Q: The target is an FHA domain-containing protein from Inquilinus sp., and the binder is an antibody Fv. Where do they meet?

Target: MGDRVQSIVIGRDERCDLIISSYFASRRHAVVEKRRDRFILTDESSNGTFVVPRQSAEIYLKRESLPLIGRGTISLGAAPGGDDAHTIDYAIGPPD

Starting Fv: VH: EVQLVESGGGLVQPGGSLRLSCAASGYDFDESRIHWVRQAPGKGLEWVGMILLDDDFTRFNPNFKDRFTISADTSKNTAYLQMNSLRAEDTAVYYCATRTIGILSFPYWGQGTLVTVSS VL: DIQMTQSPSSLSASVGDRVTITCKSSQSLEVILIGRDNFAWYQQKPGKAPKLLIYWGYKLQSGVPSRFSGSGSGTDFTLTISSLQPEDFATYYCQQPMIKPLTFGQGTKVEIK

Co-folded model of the target and the binder:
């Protein structure tokens, strides 16, 4: 395995590794890739990806990448709110 | 309303083969998908696999490796579960189930069809 | 594979009792990614197909009585029946419908005391 990247494809399509039921999401929306000890989120969507790290400001990604650290939320194609079918909780590393 | 009807169950000897059918109606073809779930007598629910009716994409529970295949006939809106090399532990009620837009779980289930593998 | 563990395996209760069933899902230790539609509850009576009660961990399926409720977050979820009725004696299953292979809990049988 060496330094090969492991990845999780996220989206509405049944072919994704993590399936999100919301039509806000693209069929193939985003990818979380492991590079050594880091997890990199890359947006591949039409509507972008909203990341809200815990106790931090919202970050909007459109065809861009962001390291995920600690805890937070990822929202596909729309900002978090209401019934959040398009929202994913993430947790990287040991519990707080 | 979505309706699912399984058929093709019955008694079969160990080592035998059987094909189950799941006929769907009232279905939205743009996201049509059929899942197979089985339940051995007195036991819990076990996901077998799924197919997208319109492009033959399939996924299987690894526990059924190489013995079961899933196919579809889109013109008949029907999914098939082909079971080969059947064993006594494959005795179960086999259900088909589907989801709807916005929900990944299964609001729609067929009545089930019993497969008995016995000498 | 994500293992779903229900507790208890069975329980005895009387009509009118408050009943609580729990379910815990396994997850990878390196990263946890949990969508909102990560948990469902089903009711099954003998000789019948399962019936969806709760999706998204807390949303009532159409036609399900309000005495049923789902709660929890992350990997820990609870089904509550606030006042058990005669028709609620059944087996209950949790499910994670998000990551293949889809998995169900082993079931909780709710029996009359």
């Amino acid at each position: 395995m060496g330094d090969r990247v492991q990845s999780i494809v996220i989206g509405r399509d049944e072919r994704c590794d993590l399936i999100i039921s919301s039509y806000f999401a693209s069929r193939r929306h985003a990818v979380v890739e492991k590079r050594r000890d880091r997890f990199i989120l890359t947006d591949e969507s039409s509507n972008g990806t909203f990341v809200v790290p815990r106790q931090s400001a919202e970050i909007y990604l459109k065809r861009e990448s962001l390291p995920l650290i600690g805890r937070g939320t990822i929202s596909l194609g729309a900002a978090p709110g209401g019934d959040d079918a398009h929202t994913i909780d993430y947790a990287i590393g040991p519990p707080d | 309303e979505v309706q699912l009807v399984e058929s093709g169950g019955g008694l079969v000897q160990p080592g035998g083969s059987l094909r189950l059918s799941c006929a769907a109606s009232g279905y939205d073809f743009d996201e049509s998908r059929i899942h197979w779930v089985r339940q051995a007598p007195g036991k819990g629910l076990e996901w077998v696999g799924m197919i997208l009716l319109d492009d033959d994409f399939t996924r299987f529970n690894p526990n059924f490796k190489d013995r079961f295949t899933i196919s579809a006939d889109t013109s008949k809106n029907t999914a098939y579960l082909q079971m080969n090399s059947l064993r006594a532990e494959d005795t179960a009620v086999y259900y088909c189930a589907t989801r709807t837009i916005g929900i990944l779980s299964f609001p729609y289930w067929g009545q089930g069809t019993l497969v008995t593998v016995s000498s | 594979d994500i293992q779903m563990t229900q507790s208890p395996s069975s329980l005895s209760a009387s009509v009118g009792d408050r009943v609580t069933i729990t379910c815990k899902s396994s997850q990878s230790l390196e990263v946890i990614l949990i969508g909102r539609d990560n948990f469902a509850w089903y009711q099954q009576k003998p000789g019948k197909a399962p019936k969806l009660l709760i999706y998204w961990g807390y949303k009532l399926q159409s036609g399900v009585p309000s005495r049923f409720s789902g709660s929890g977050s992350g990997t820990d979820f609870t089904l509550t029946i606030s006042s058990l009725q005669p028709e609620d004696f059944a087996t209950y299953y949790c499910q994670q419908p998000m990551i293949k292979p889809l998995t169900f809990g082993q079931g909780t049988k709710v029996e009359i005391k």

A: The site combines hydrophobic strands with charged loops. Numbering each chain sequentially, light-chain Ile32 and Ile34 in CDR-L1 pair with the backbone of target Ala91 and Asp89, while light-chain Leu33 nestles against target Ile8, Leu18, Ile88 and Tyr90. Target Glu14 forms salt bridges with heavy-chain Arg33 and Arg99 and light-chain Lys100. All structures and binding changes here come from a model's predictions, not from measurement.

Q: What does light-chain I32W+L33E do?

A: Predicted binding is sharply reduced, with no reliable pose. Glutamate probably suits Leu33's hydrophobic surroundings poorly, though the bulky tryptophan may also disturb the backbone pairing.

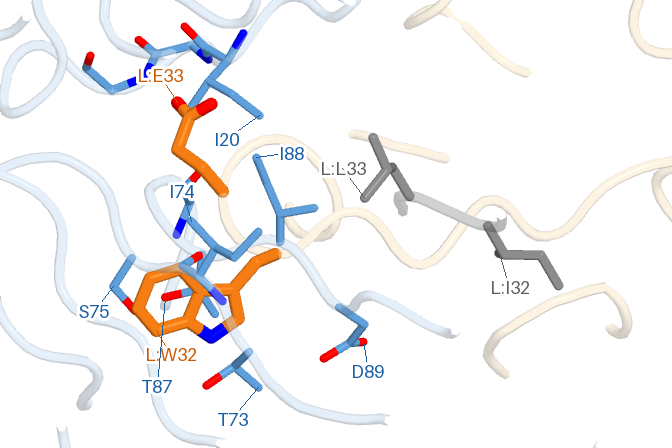
Light-chain I32W+L33E is shown with target Ile74, Ile88 and Asp89, with old side chains gray, new ones orange and target residues blue. In every panel, a dashed line is a polar contact in that particular model; a bond that most other predictions lack is treated as absent in the text.

Q: And heavy-chain L104Y with light-chain I34V+I99L?

A: This mutant falls far behind the start and cannot be placed confidently. Heavy-chain Leu104 originally rests on target Ile19 and Ser21, where tyrosine may be too large. However, the light chain also changes at backbone-paired Ile34 and at Ile99, which grazes target Asp17 and Leu18.

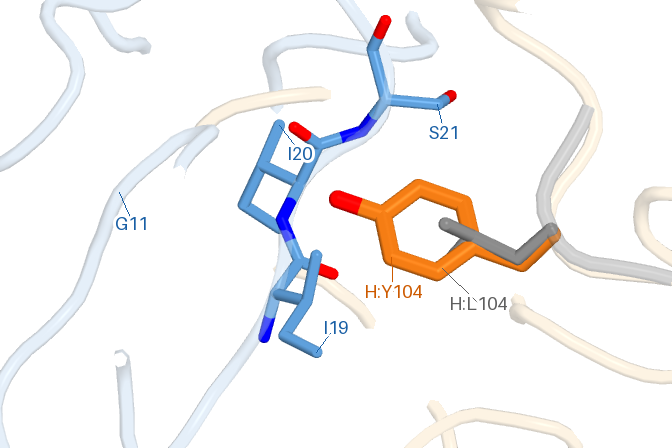
Heavy-chain L104Y appears with target Ile19, Ile20 and Ser21.

Q: How about light-chain E30L+P97N?

A: Predicted binding drops steeply, and the pose is uncertain. Leucine cannot keep Glu30's salt bridge to target Lys34. Pro97 has no stable target contact, but replacing it could loosen CDR-L3.

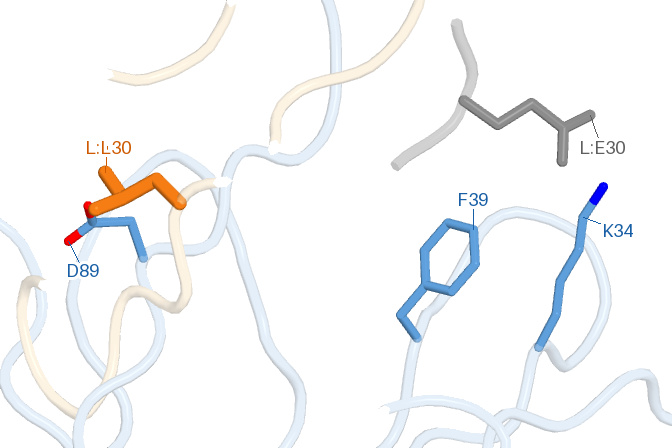
Light-chain E30L is drawn with target Lys34 and Phe39.

Q: What about heavy-chain G102D with light-chain M98L?

A: It comes out far behind, without a dependable pose. Gly102's backbone hydrogen-bonds to target Ser21, perhaps leaving little room for a side chain. Branched leucine might also fit target Leu18 less well than flexible Met98.

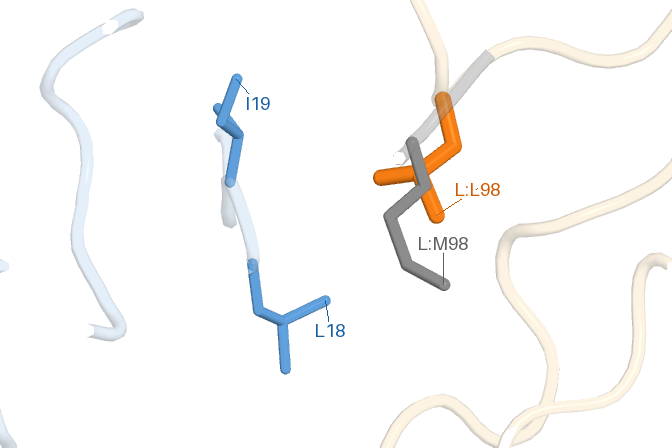
Light-chain M98L is shown with target Leu18 and Ile19.

Q: And light-chain I32K alone?

A: Predicted binding is greatly reduced, and no trustworthy pose emerges. Lysine could in principle keep Ile32's backbone bond to target Ala91, so that contact does not explain the loss.

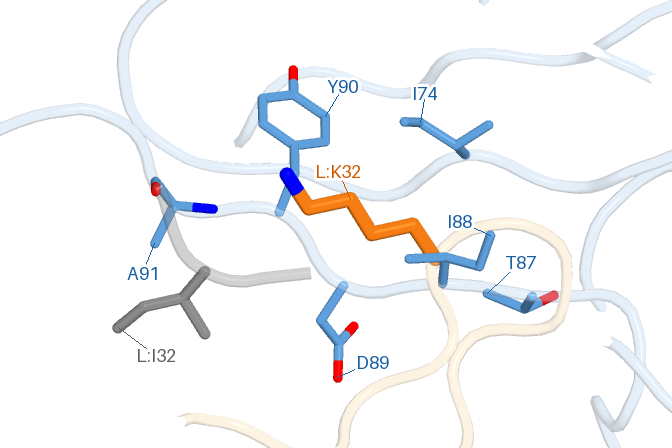
Light-chain I32K appears with target Asp89, Tyr90 and Ala91.

Q: How does heavy-chain G102D+L104H fare?

A: It trails the start badly, its placement unresolved. Both mutations add polarity and bulk beside target Ile19 and Ser21. Both mutants containing G102D do poorly, but neither isolates it.

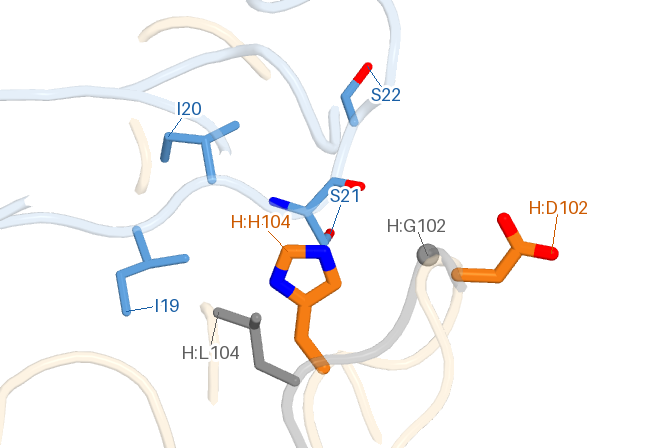
Heavy-chain G102D+L104H is drawn with target Ile19 through Ser22.

Q: What happens with heavy-chain E31K+I101W and light-chain K100Y?

A: Predicted binding falls heavily, leaving no clear pose. Tyrosine cannot reproduce Lys100's salt bridge to target Glu14, and tryptophan may crowd target Tyr23, which Ile101 touches. Glu31 has no consistent contact, and the effects cannot be separated.

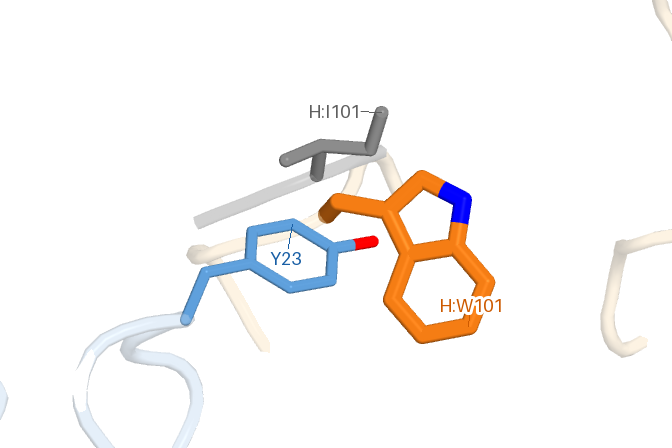
Heavy-chain I101W is shown with target Tyr23.

Q: And heavy-chain E31I+R33K+F57E?

A: This also lands far behind, with no settled pose. Arg33 originally pairs with target Glu14, and Phe57 lies against target Glu14 and Arg15. A shorter cation and a new acid could together make Glu14 less welcome.

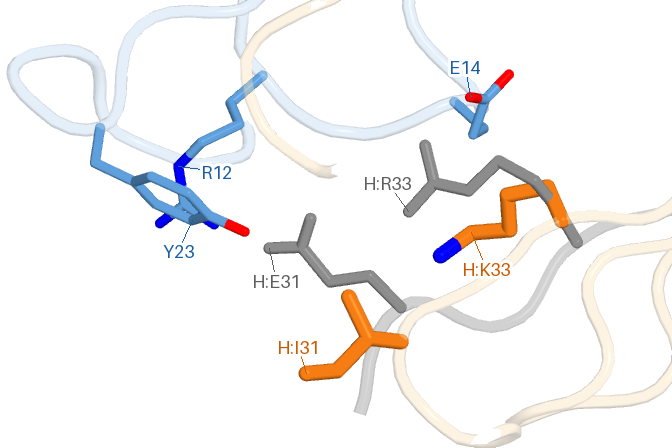
Heavy-chain E31I+R33K appears with target Arg12, Glu14 and Tyr23.

Q: What does light-chain V31L+K59R do?

A: Predicted binding is improved, making this the running best. Val31 touches target Phe39 and Ile92, whereas Leu31 keeps only Phe39. Arg59 merely brushes target Asp83, Lys59's salt-bridge partner, and heavy-chain Phe57 leaves target Glu14. These thinner contacts do not explain the gain.

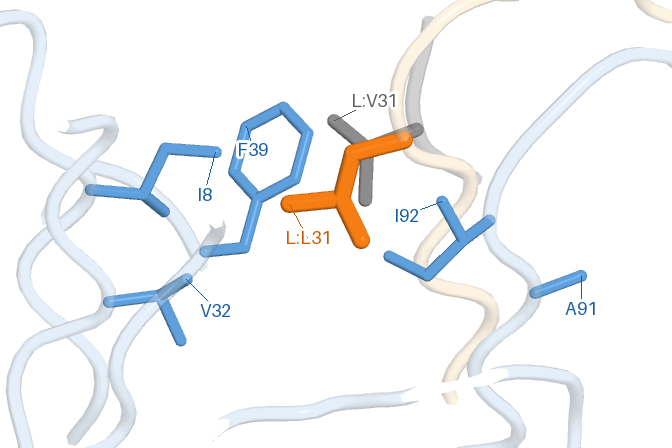
Light-chain V31L is drawn with target Val32, Phe39 and Ile92.

Q: On that background, what about heavy-chain L52F?

A: It comes out far behind the running best, lacking a credible pose. Leu52 sits against target Glu14, and a rigid ring may overcrowd that closely surrounded residue.

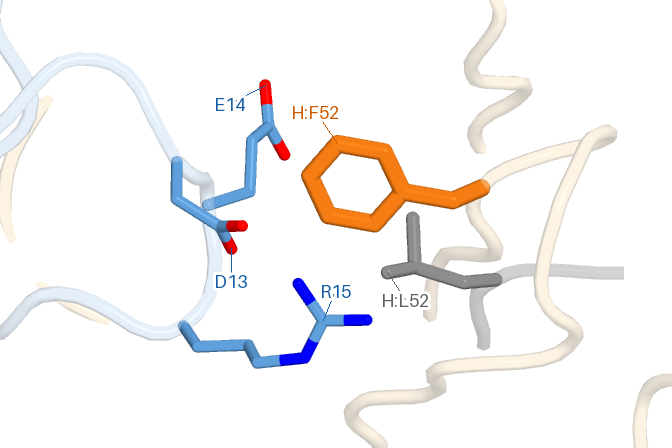
Heavy-chain L52F is shown with target Asp13, Glu14 and Arg15.

Q: And light-chain K100R?

A: It comes out ahead in the prediction and is carried forward. By now Lys100 only hydrogen-bonds to target Glu14's backbone. Arginine keeps that bond and restores the salt bridge, plausibly because its broad guanidinium group reaches both. Light-chain Ile32 also gains contact with target Gly93 and Pro94, and light-chain Tyr58 bonds to target Asp83, while light-chain Arg36 leaves target Asp84.

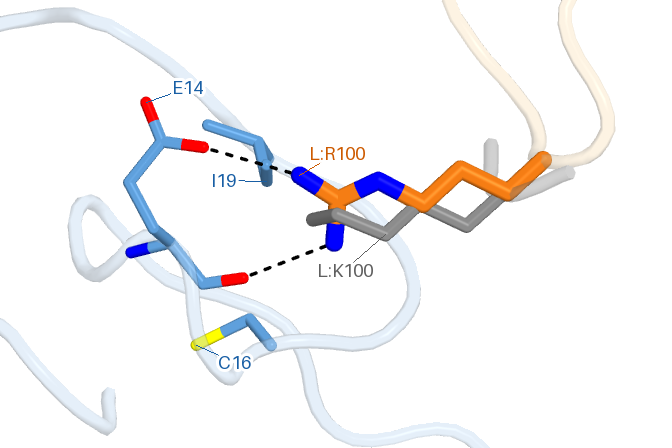
Light-chain K100R appears with target Glu14 and Cys16.

Q: How does light-chain E30A fare?

A: Predicted binding is reduced. Glu30 forms a salt bridge with target Lys34, leans on Phe39 and shares a backbone bond with Gly93. Alanine holds none of these, suggesting that the glutamate helps anchor the loop.

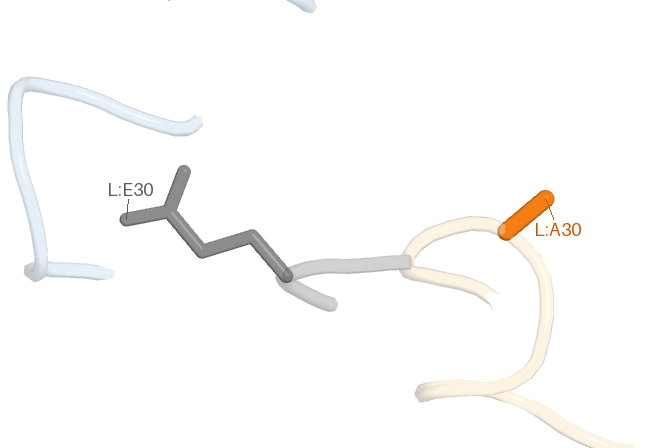
Light-chain E30A is seen in close-up.

Q: What about light-chain L29G+I32K+D37S?

A: Predicted binding improves, giving a new running best. Lys32 keeps the backbone bond to target Ala91 and trades isoleucine's packing against Gly93, Pro94 and Pro95 for a salt bridge to Asp96. Unlike the unengaged Asp37, Ser37 hydrogen-bonds to the backbone of target Asp84 and Ala85. Gly29, like Leu29, only skims the target's tail, and light-chain Arg100 loses its salt bridge. Since I32K alone was strongly unfavorable in the starting design, its value seems to depend on its neighbors, and no single mutation earns the credit.

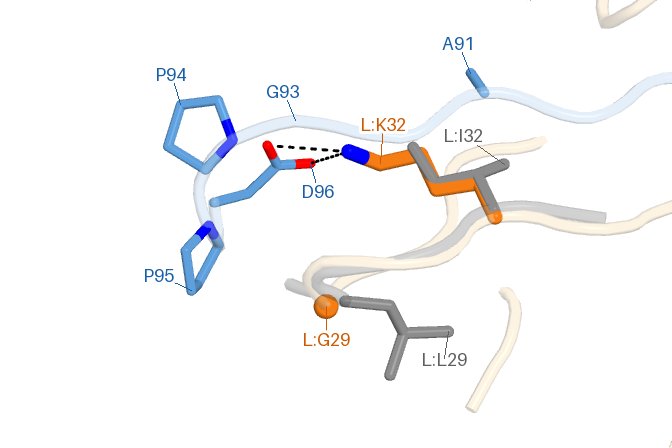
Light-chain L29G+I32K is drawn with target Ala91 and Gly93 through Asp96.

Q: And heavy-chain R33S?

A: Predicted binding is essentially unchanged, and Arg33 stays. Serine replaces the packing and salt bridge to target Glu14 with a hydrogen bond, which may suffice while heavy-chain Arg99 supplies positive charge.

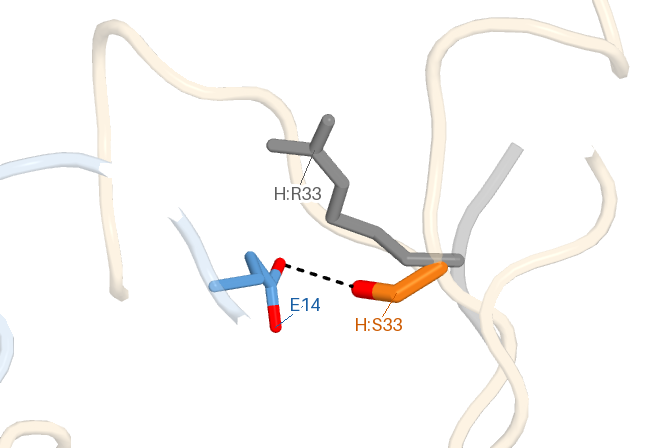
Heavy-chain R33S is shown with target Glu14.

Q: What does heavy-chain F57D with light-chain Y58N do?

A: It comes out behind. Asp57 hardly reaches target Arg15, where Phe57 lies snugly, so an aromatic face may serve better than an opposite charge. Asn58 also loses Tyr58's faint touch on target Asp83, and light-chain Ser37 loses its bond to target Ala85, so either mutation could matter.

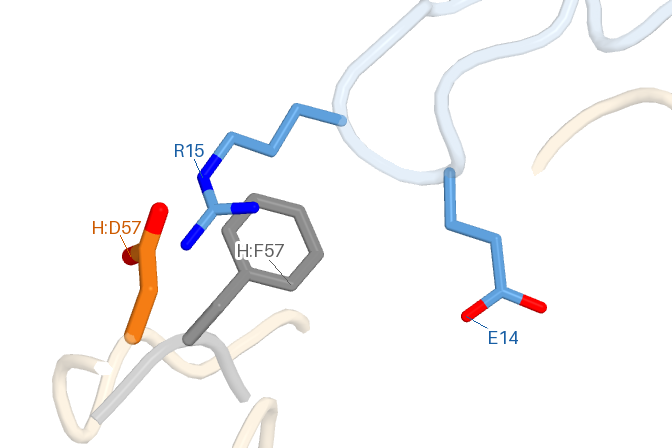
Heavy-chain F57D appears with target Glu14 and Arg15.

Q: And light-chain I34N+I99V?

A: Predicted binding is much reduced. Asn34 retains the backbone bond to target Asp89, but the shorter Val99 loses Ile99's packing against target Leu18. The pose shifts, and light-chain Glu30, Leu31 and Lys32 part from target Pro95, Val32 and Asp96, respectively. Either isoleucine may help hold the light chain in position.

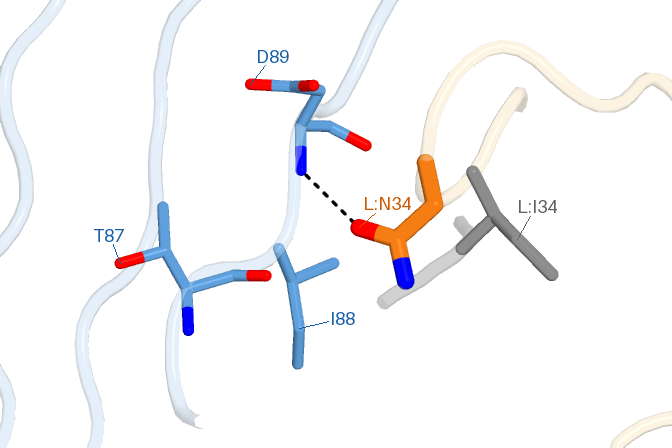
Light-chain I34N is drawn with target Thr87, Ile88 and Asp89.

Q: Which design is best overall?

A: The one carrying light-chain L29G+V31L+I32K+D37S+K59R+K100R and the original heavy chain, which is far ahead of the start in predicted binding.

Its sequence: VH: EVQLVESGGGLVQPGGSLRLSCAASGYDFDESRIHWVRQAPGKGLEWVGMILLDDDFTRFNPNFKDRFTISADTSKNTAYLQMNSLRAEDTAVYYCATRTIGILSFPYWGQGTLVTVSS VL: DIQMTQSPSSLSASVGDRVTITCKSSQSGELKLIGRSNFAWYQQKPGKAPKLLIYWGYRLQSGVPSRFSGSGSGTDFTLTISSLQPEDFATYYCQQPMIRPLTFGQGTKVEIK

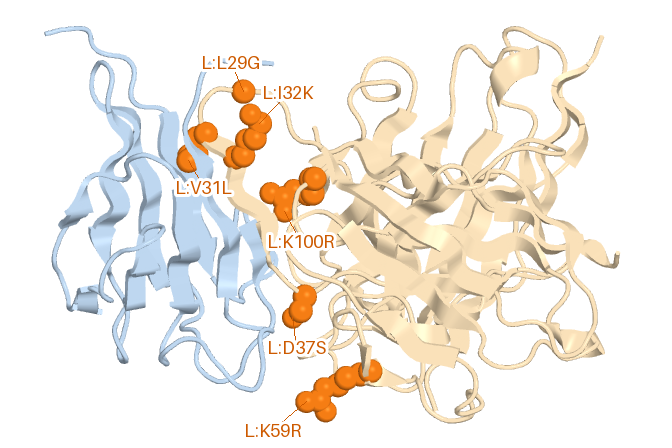
The whole complex shows the target in pale blue, the binder in pale orange and the mutated side chains as orange spheres.

Q: What does this target want from a binder?

A: The predictions favor a CDR-L1 that pairs backbone to backbone along target Thr87 to Gly93, with light-chain Leu31 and Leu33 covering the hydrophobic strands. Complementary charges line the edges: light-chain Glu30 meets target Lys34, while light-chain Arg36, Arg59 and Lys32 meet target Asp89, Asp83 and Asp96. That lysine is favored only in the remodelled loop, alongside small Gly29 and Ser37.

Around target Glu14, they favor cations and hydrogen-bond donors, notably heavy-chain Arg99 and light-chain Arg100, while heavy-chain position 33 accepts arginine or serine. They also favor keeping the nonpolar contacts of heavy-chain Leu52, Phe57 and Leu104 and light-chain Ile99.

They argue against phenylalanine at heavy-chain position 52 and against removing light-chain Glu30. Less certainly, since the evidence comes from combined mutations, they disfavor acids at light-chain position 33 and heavy-chain positions 57 and 102, and rings at heavy-chain position 104.